Mutational analysis of a minibinder against a HalOD1 domain protein

The target is a HalOD1 output domain-containing protein from an unclassified Halomarina, possibly a single domain of it. The site comprises an exposed β-strand, the loop leading into it and a neighbouring helical surface.

Target sequence: MAVRTMEQIGGTDGTNAVAGQATVDWESADPIVDALVDALVEATDSDPAELDPLFEYVDPDALTALFAPQSGVQLPAVTAVRFAYGDYAVVVQQDGDVVVREQ

Starting 77-residue minibinder: GVILRAGGIEVELPDEENVREKSAGKSRYIDEEELEAIVRVLREGPFPATDEDGRRYTAYPVRLPDGSLALELRPAN

Initially, binder strand 2 pairs with target residues T79 to R82, while binder helix 1 lies against target A62 and L66. All structures are computed, and changes in binding reflect a model's assessment of each interface rather than measurement. Each trial mutates the parent, meaning the best binder so far.

Trial 1. A37V and I38E alter binder helix 1, where A37 packs against target L66 and I38 grazes it. In silico, the pair should lower affinity sharply. No reliable pose emerges. Valine may crowd a close fit, or glutamate may bring charge against a nonpolar surface.

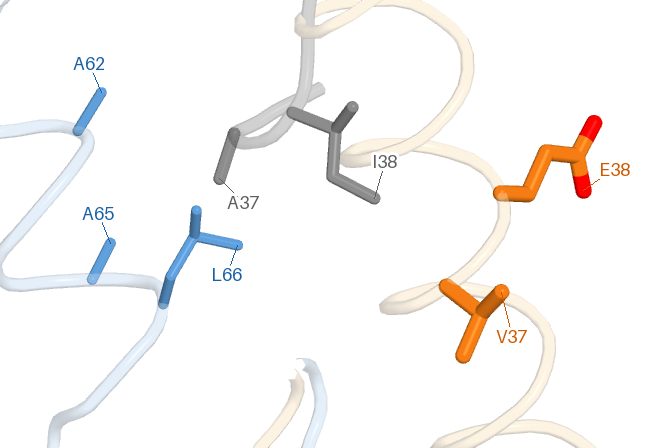
A37V and I38E overlaid on the parent's pose near target A62, A65 and L66, with old side chains gray, new ones orange and target residues blue. Dashes in these pictures mark polar contacts in a single prediction; only those that persist from model to model count as bonds in the text.

Trial 2. R43F replaces a binder loop arginine that hydrogen-bonds to the backbone of target F55. When it is introduced into the parent, predicted binding weakens. The pose becomes uncertain. Losing the hydrogen bond may matter in this parent, or an aromatic ring may suit the loop poorly.

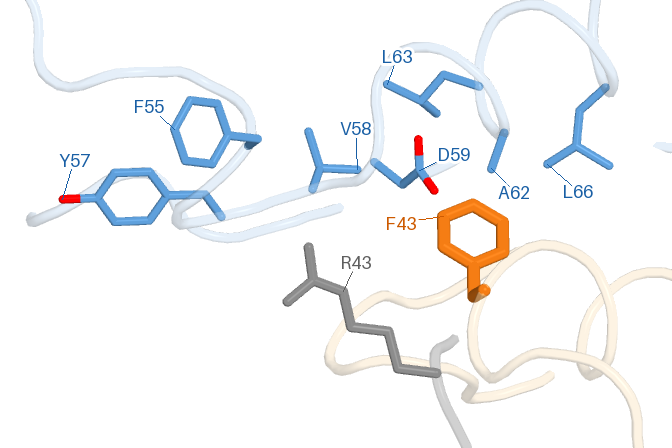
R43F near target F55, V58 and D59.

Trial 3. I9L, E17I and I38F change binder residues that respectively pack on target F83, pack on L75 and brush L66. One would expect this variant to bind far more weakly than the parent. It has no dependable pose. All three replacements are hydrophobic, so a poor fit of shape is plausible, although the culprit is unresolved.

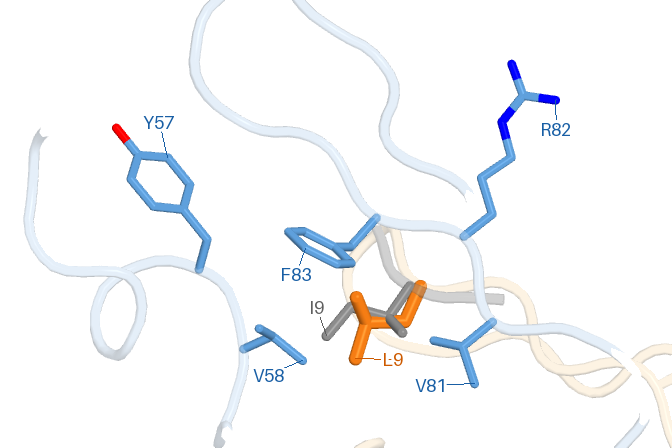
I9L overlaid on the parent's pose near target V81 and F83.

Trial 4. N18Q lengthens a binder loop residue that scarcely reaches target L75. This binder is predicted to bind about as strongly as the parent, which is retained. Q18 makes no persistent contact, suggesting a peripheral position.

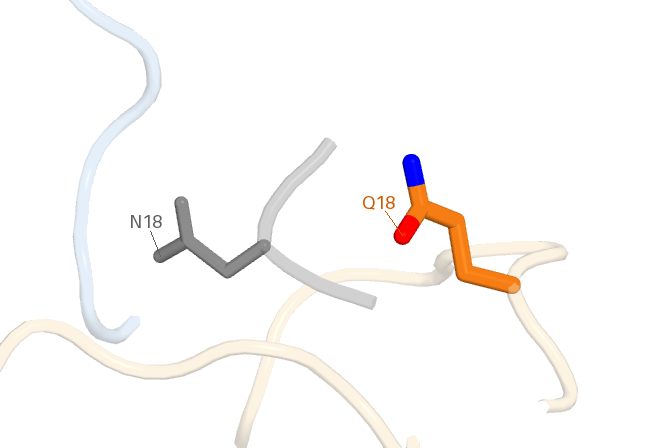
N18Q, with no target residue close enough to draw.

Trial 5. I9A, V11W and E12F fall in binder strand 2. I9 packs on target F83, V11 packs on V78 and V81, and E12 hydrogen-bonds through its backbone to T79 and A80. In silico, the combination should greatly lower affinity. The model cannot place it confidently. Shrinking I9 may leave a gap, and tryptophan may overfill the space beside it.

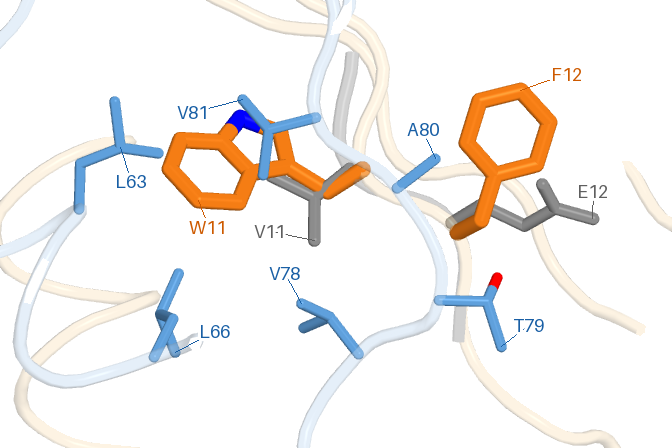
V11W and E12F overlaid on the parent's pose near target V78 to V81.

Trial 6. G25S changes a binder loop glycine with no stable target contact. With this mutation, predicted binding improves, and the variant becomes the parent. S25 also makes no lasting contact, so the interface offers no explanation. Serine might restrict the loop's flexibility.

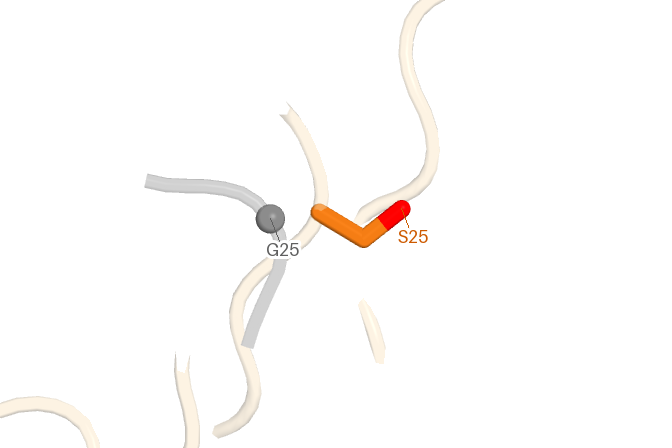
G25S, with no target residue close enough to draw.

Trial 7. P14S, E16V and E34A affect binder P14, which packs on target V78 and T79; E16, which makes no stable contact; and E34, which packs on A77. One would expect binding about as tight as that of the parent, which stays. S14 hydrogen-bonds to the backbones of target P76 and A77, and binder I38 gains packing on V78. V16 remains off the interface, while A34 only skims target L66. Gains and losses may cancel.

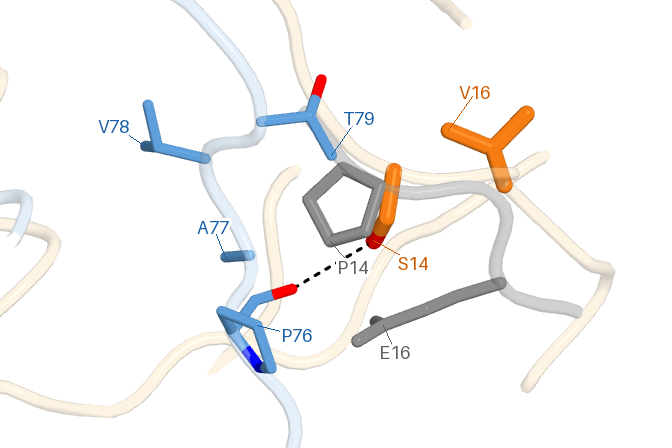
P14S and E16V with target P76 to T79.

Trial 8. E34Q and R43Q neutralize binder E34, which packs on target A77, and R43, which now only grazes F55 and V58. The variant's predicted binding matches the parent's, and it is not carried forward. Q34 keeps the packing, while Q43 has no steady contact. Neither charge appears essential in this parent.

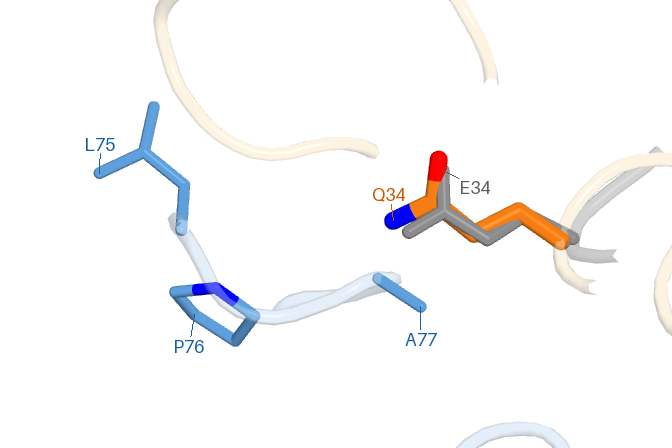
E34Q beside target L75, P76 and A77.

Trial 9. E10K, R40K and V41A span both binding elements. Binder E10 pairs its backbone with target R82, R40 forms a salt bridge with D59 and packs on A62, and V41 packs on A62 and L66. In silico, affinity should fall steeply. No credible pose results. Repulsion between binder K10 and target R82, a shorter reach at position 40 and reduced packing at 41 are all possible causes.

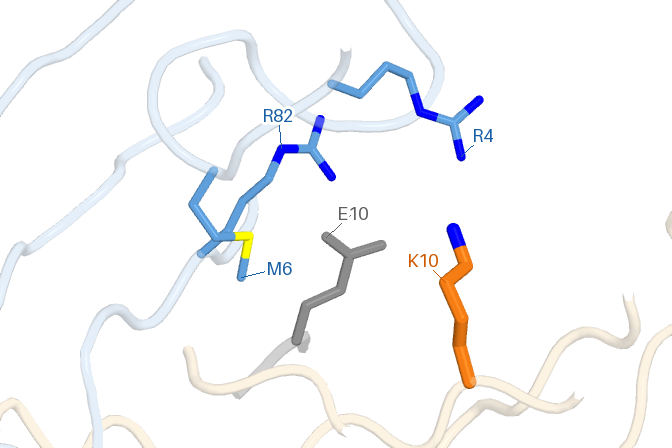
E10K overlaid on the parent's pose near target R4, M6 and R82.

Trial 10. G8A, E12F and P14A lie in and around binder strand 2. G8 lightly touches target R82 to A84, E12 packs on M6 and bonds through its backbone to T79 and A80, and P14 packs on V78 and T79. Together they improve predicted binding, and all three enter the parent.

A8 and A14 form backbone hydrogen bonds with target A84 and A77, extending the pairing at both ends; alanine supplies the amide hydrogen that proline lacks. F12 keeps the backbone bonds and packs on target A80 and R82. Binder L13 gains packing on A77 and V78, and R28 on A77, while V11 loses V81. Longer pairing and aromatic cover probably help, but no mutation is isolated.

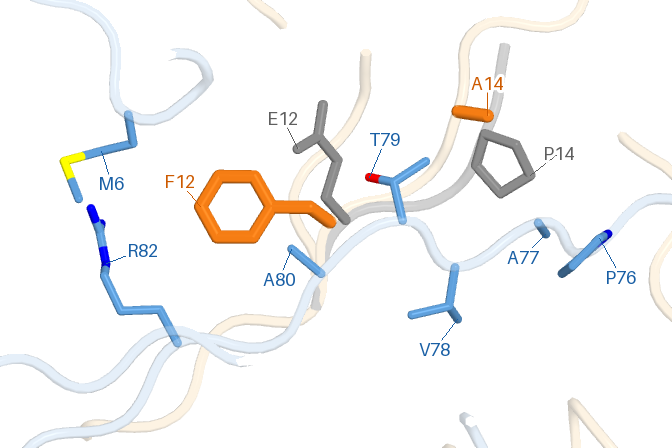
E12F and P14A with target A77, T79, A80 and R82.

Trial 11. I9S, E10M and D31E alter binder I9, loosely touching target Y57, V58 and V81 to F83; E10, backbone-paired and now salt-bridged with R82; and D31, a loop residue without stable contact. One would expect much weaker binding than the parent's. No pose is well supported. Serine gives up nonpolar bulk and methionine cannot form the salt bridge, either of which could contribute.

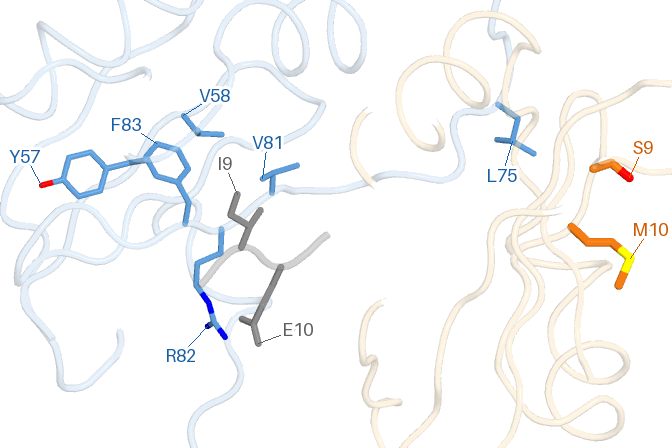
I9S and E10M overlaid on the parent's pose near target V58, R82 and F83.

Trial 12. R28Q and R40A remove two binder arginines. R28, in strand 3, packs on target A77, while R40 forms a salt bridge with D59 and packs on D61 and A62. This binder is predicted to bind more weakly than the parent. Q28 only brushes A77, and A40 retains just A62. The lost charge pair is a likely cost, though reduced packing may share in it.

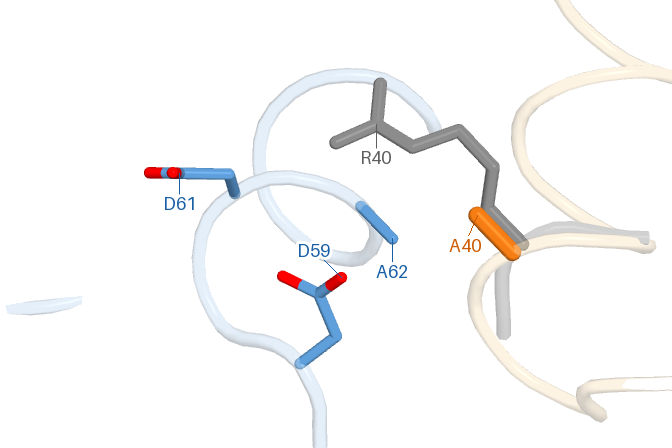
R40A beside target D59, D61 and A62.

Trial 13. I9T changes the binder strand residue lying loosely against target Y57, V58 and V81 to F83. In silico, it should lower affinity. T9 grazes only R82 and F83; binder A8 loses its bond to target A84, and A37 its packing on A65. Threonine keeps the β-branch but is smaller and polar, suggesting that isoleucine's shape and nonpolar bulk help seat the strand.

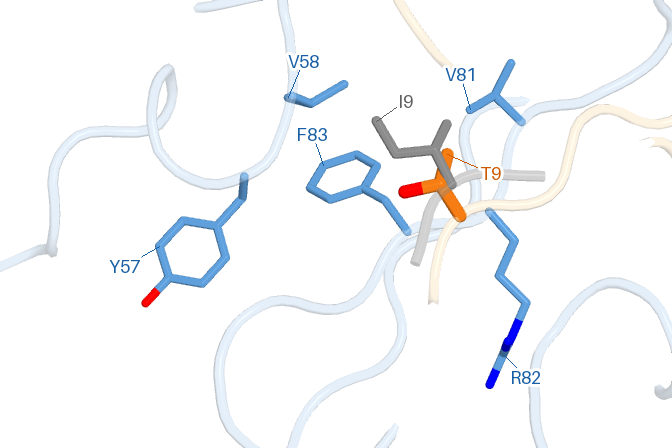
I9T with target Y57, V58 and V81 to F83.

Trial 14. I30V shortens a binder loop residue that has no persistent target contact. When it is introduced, modelled binding weakens. V30 just reaches target A77, while binder R28 stops packing there. I30 may therefore help position its neighbours.

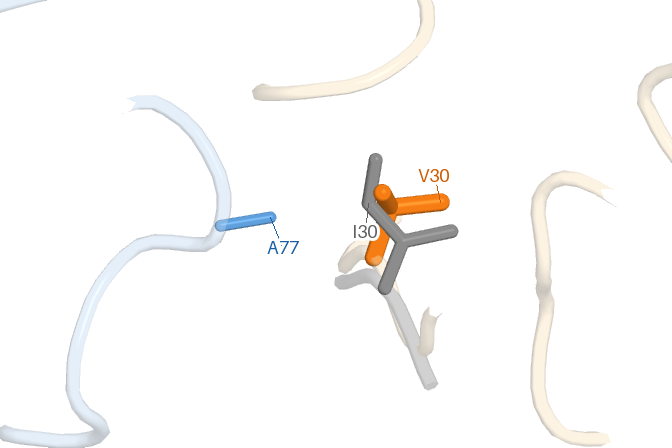
I30V near target A77.

Trial 15. V11S and A37R replace binder V11, packed on target V78, and A37, packed on A65 and L66. One would expect this variant to bind far less tightly than the parent. Its placement is unreliable. Both mutations put polar groups into nonpolar contacts, and arginine may be too large for the space.

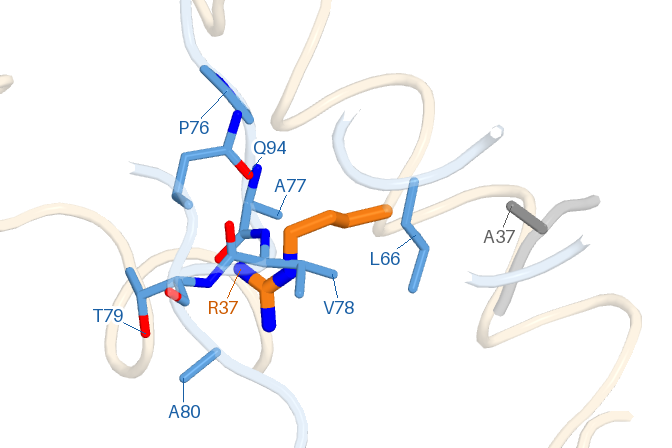
A37R overlaid on the parent's pose near target L66 and V78.

Trial 16. E44G and Y57W change a binder loop and strand 5, at positions without steady target contacts. The variant is predicted to bind more strongly and becomes the parent. Neither new residue engages the target consistently, so the contacts leave the gain unexplained.

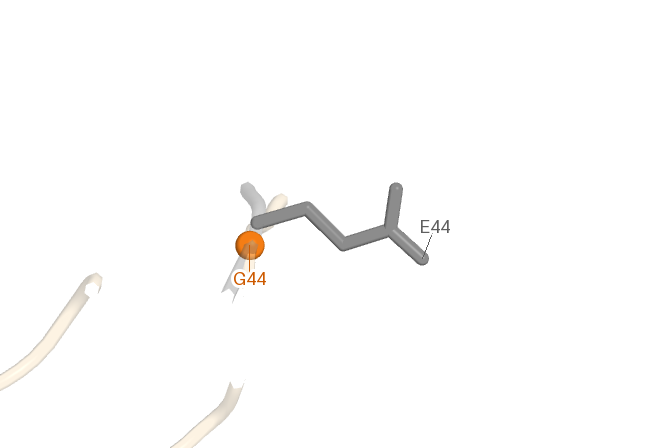
E44G, with no target residue close enough to draw.

Trial 17. A14F, V41G and R43K affect binder A14, backbone-bonded to target A77; V41, packed on A62; and R43, marginally touching F55, V58 and D59. In silico, they should lower affinity substantially. The pose shifts. F14 keeps its bond, K43 forms a salt bridge with target D59 and binder V11 regains V81, but G41 hardly touches A62. Binder A8 loses its bond to A84, and E34 its bond and packing with V78. Glycine may loosen the helix, or phenylalanine may displace the strand's end.

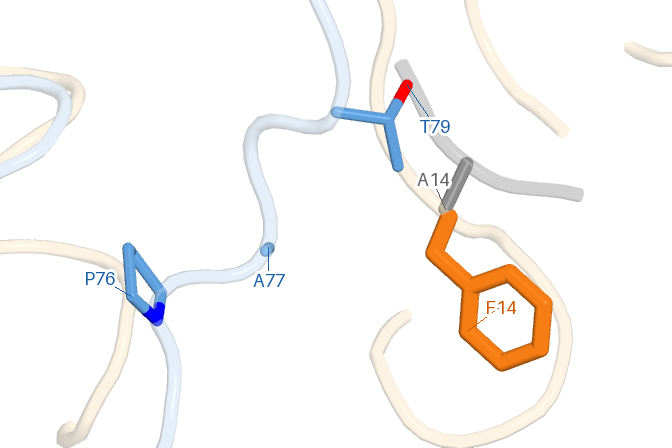
A14F beside target P76, A77 and T79.

Trial 18. A14D, R43F and E52H alter binder A14, bonded to the target A77 backbone; R43, skimming F55, V58 and D59; and E52, a loop residue without stable contact. When they are introduced, predicted binding weakens. D14 preserves the backbone bond, while F43 and H52 make no lasting contacts. R43F was unfavorable alone in trial 2 and may contribute again, so the effect of A14D is uncertain.

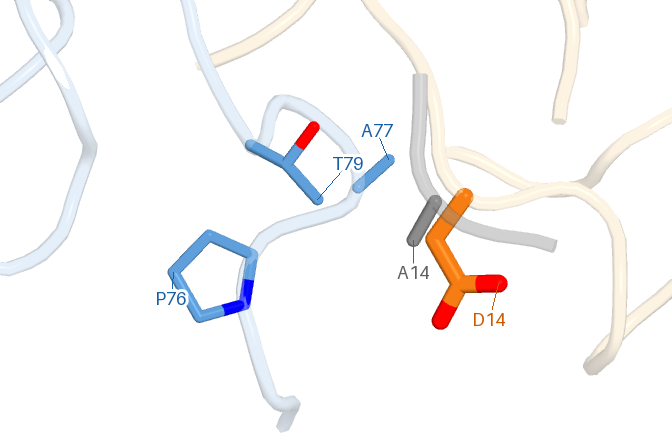
A14D beside target P76, A77 and T79.

The best design is the trial 16 variant, carrying G8A, E12F, P14A, G25S, E44G and Y57W. It has a confidently modelled interface and is predicted to bind far better than the start.

Final sequence: GVILRAGAIEVFLADEENVREKSASKSRYIDEEELEAIVRVLRGGPFPATDEDGRRWTAYPVRLPDGSLALELRPAN

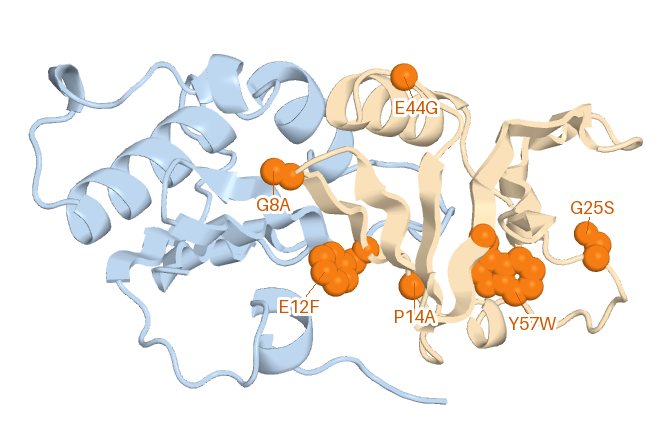
The final complex, with the target pale blue, the binder pale orange and side chains that differ from the start as orange spheres.

The predictions favor a binder whose backbone pairs along the target from A77 to A84, using binder positions 8, 10, 12 and 14. The preferred design has alanine at both ends, E10 opposite target R82, and F12 covering target I9, A80 and R82. Binder I9 supplies nonpolar bulk, while V11, L13 and I38 pack around target V78. On the helical surface, the predictions favor a small A37 against target A65 and L66, a nonpolar V41 against A62, and R40 paired with D59. Binder R28 and E34 contact target A77, with I30 apparently supporting R28.

The single mutations argue against threonine at binder position 9, valine at 30 and phenylalanine at 43. Less certainly, because the evidence comes from combined mutations, the predictions disfavor polar or oversized residues at 11, anything larger at 37, smaller residues at 41, and loss of the charge pairs at 10 and 40.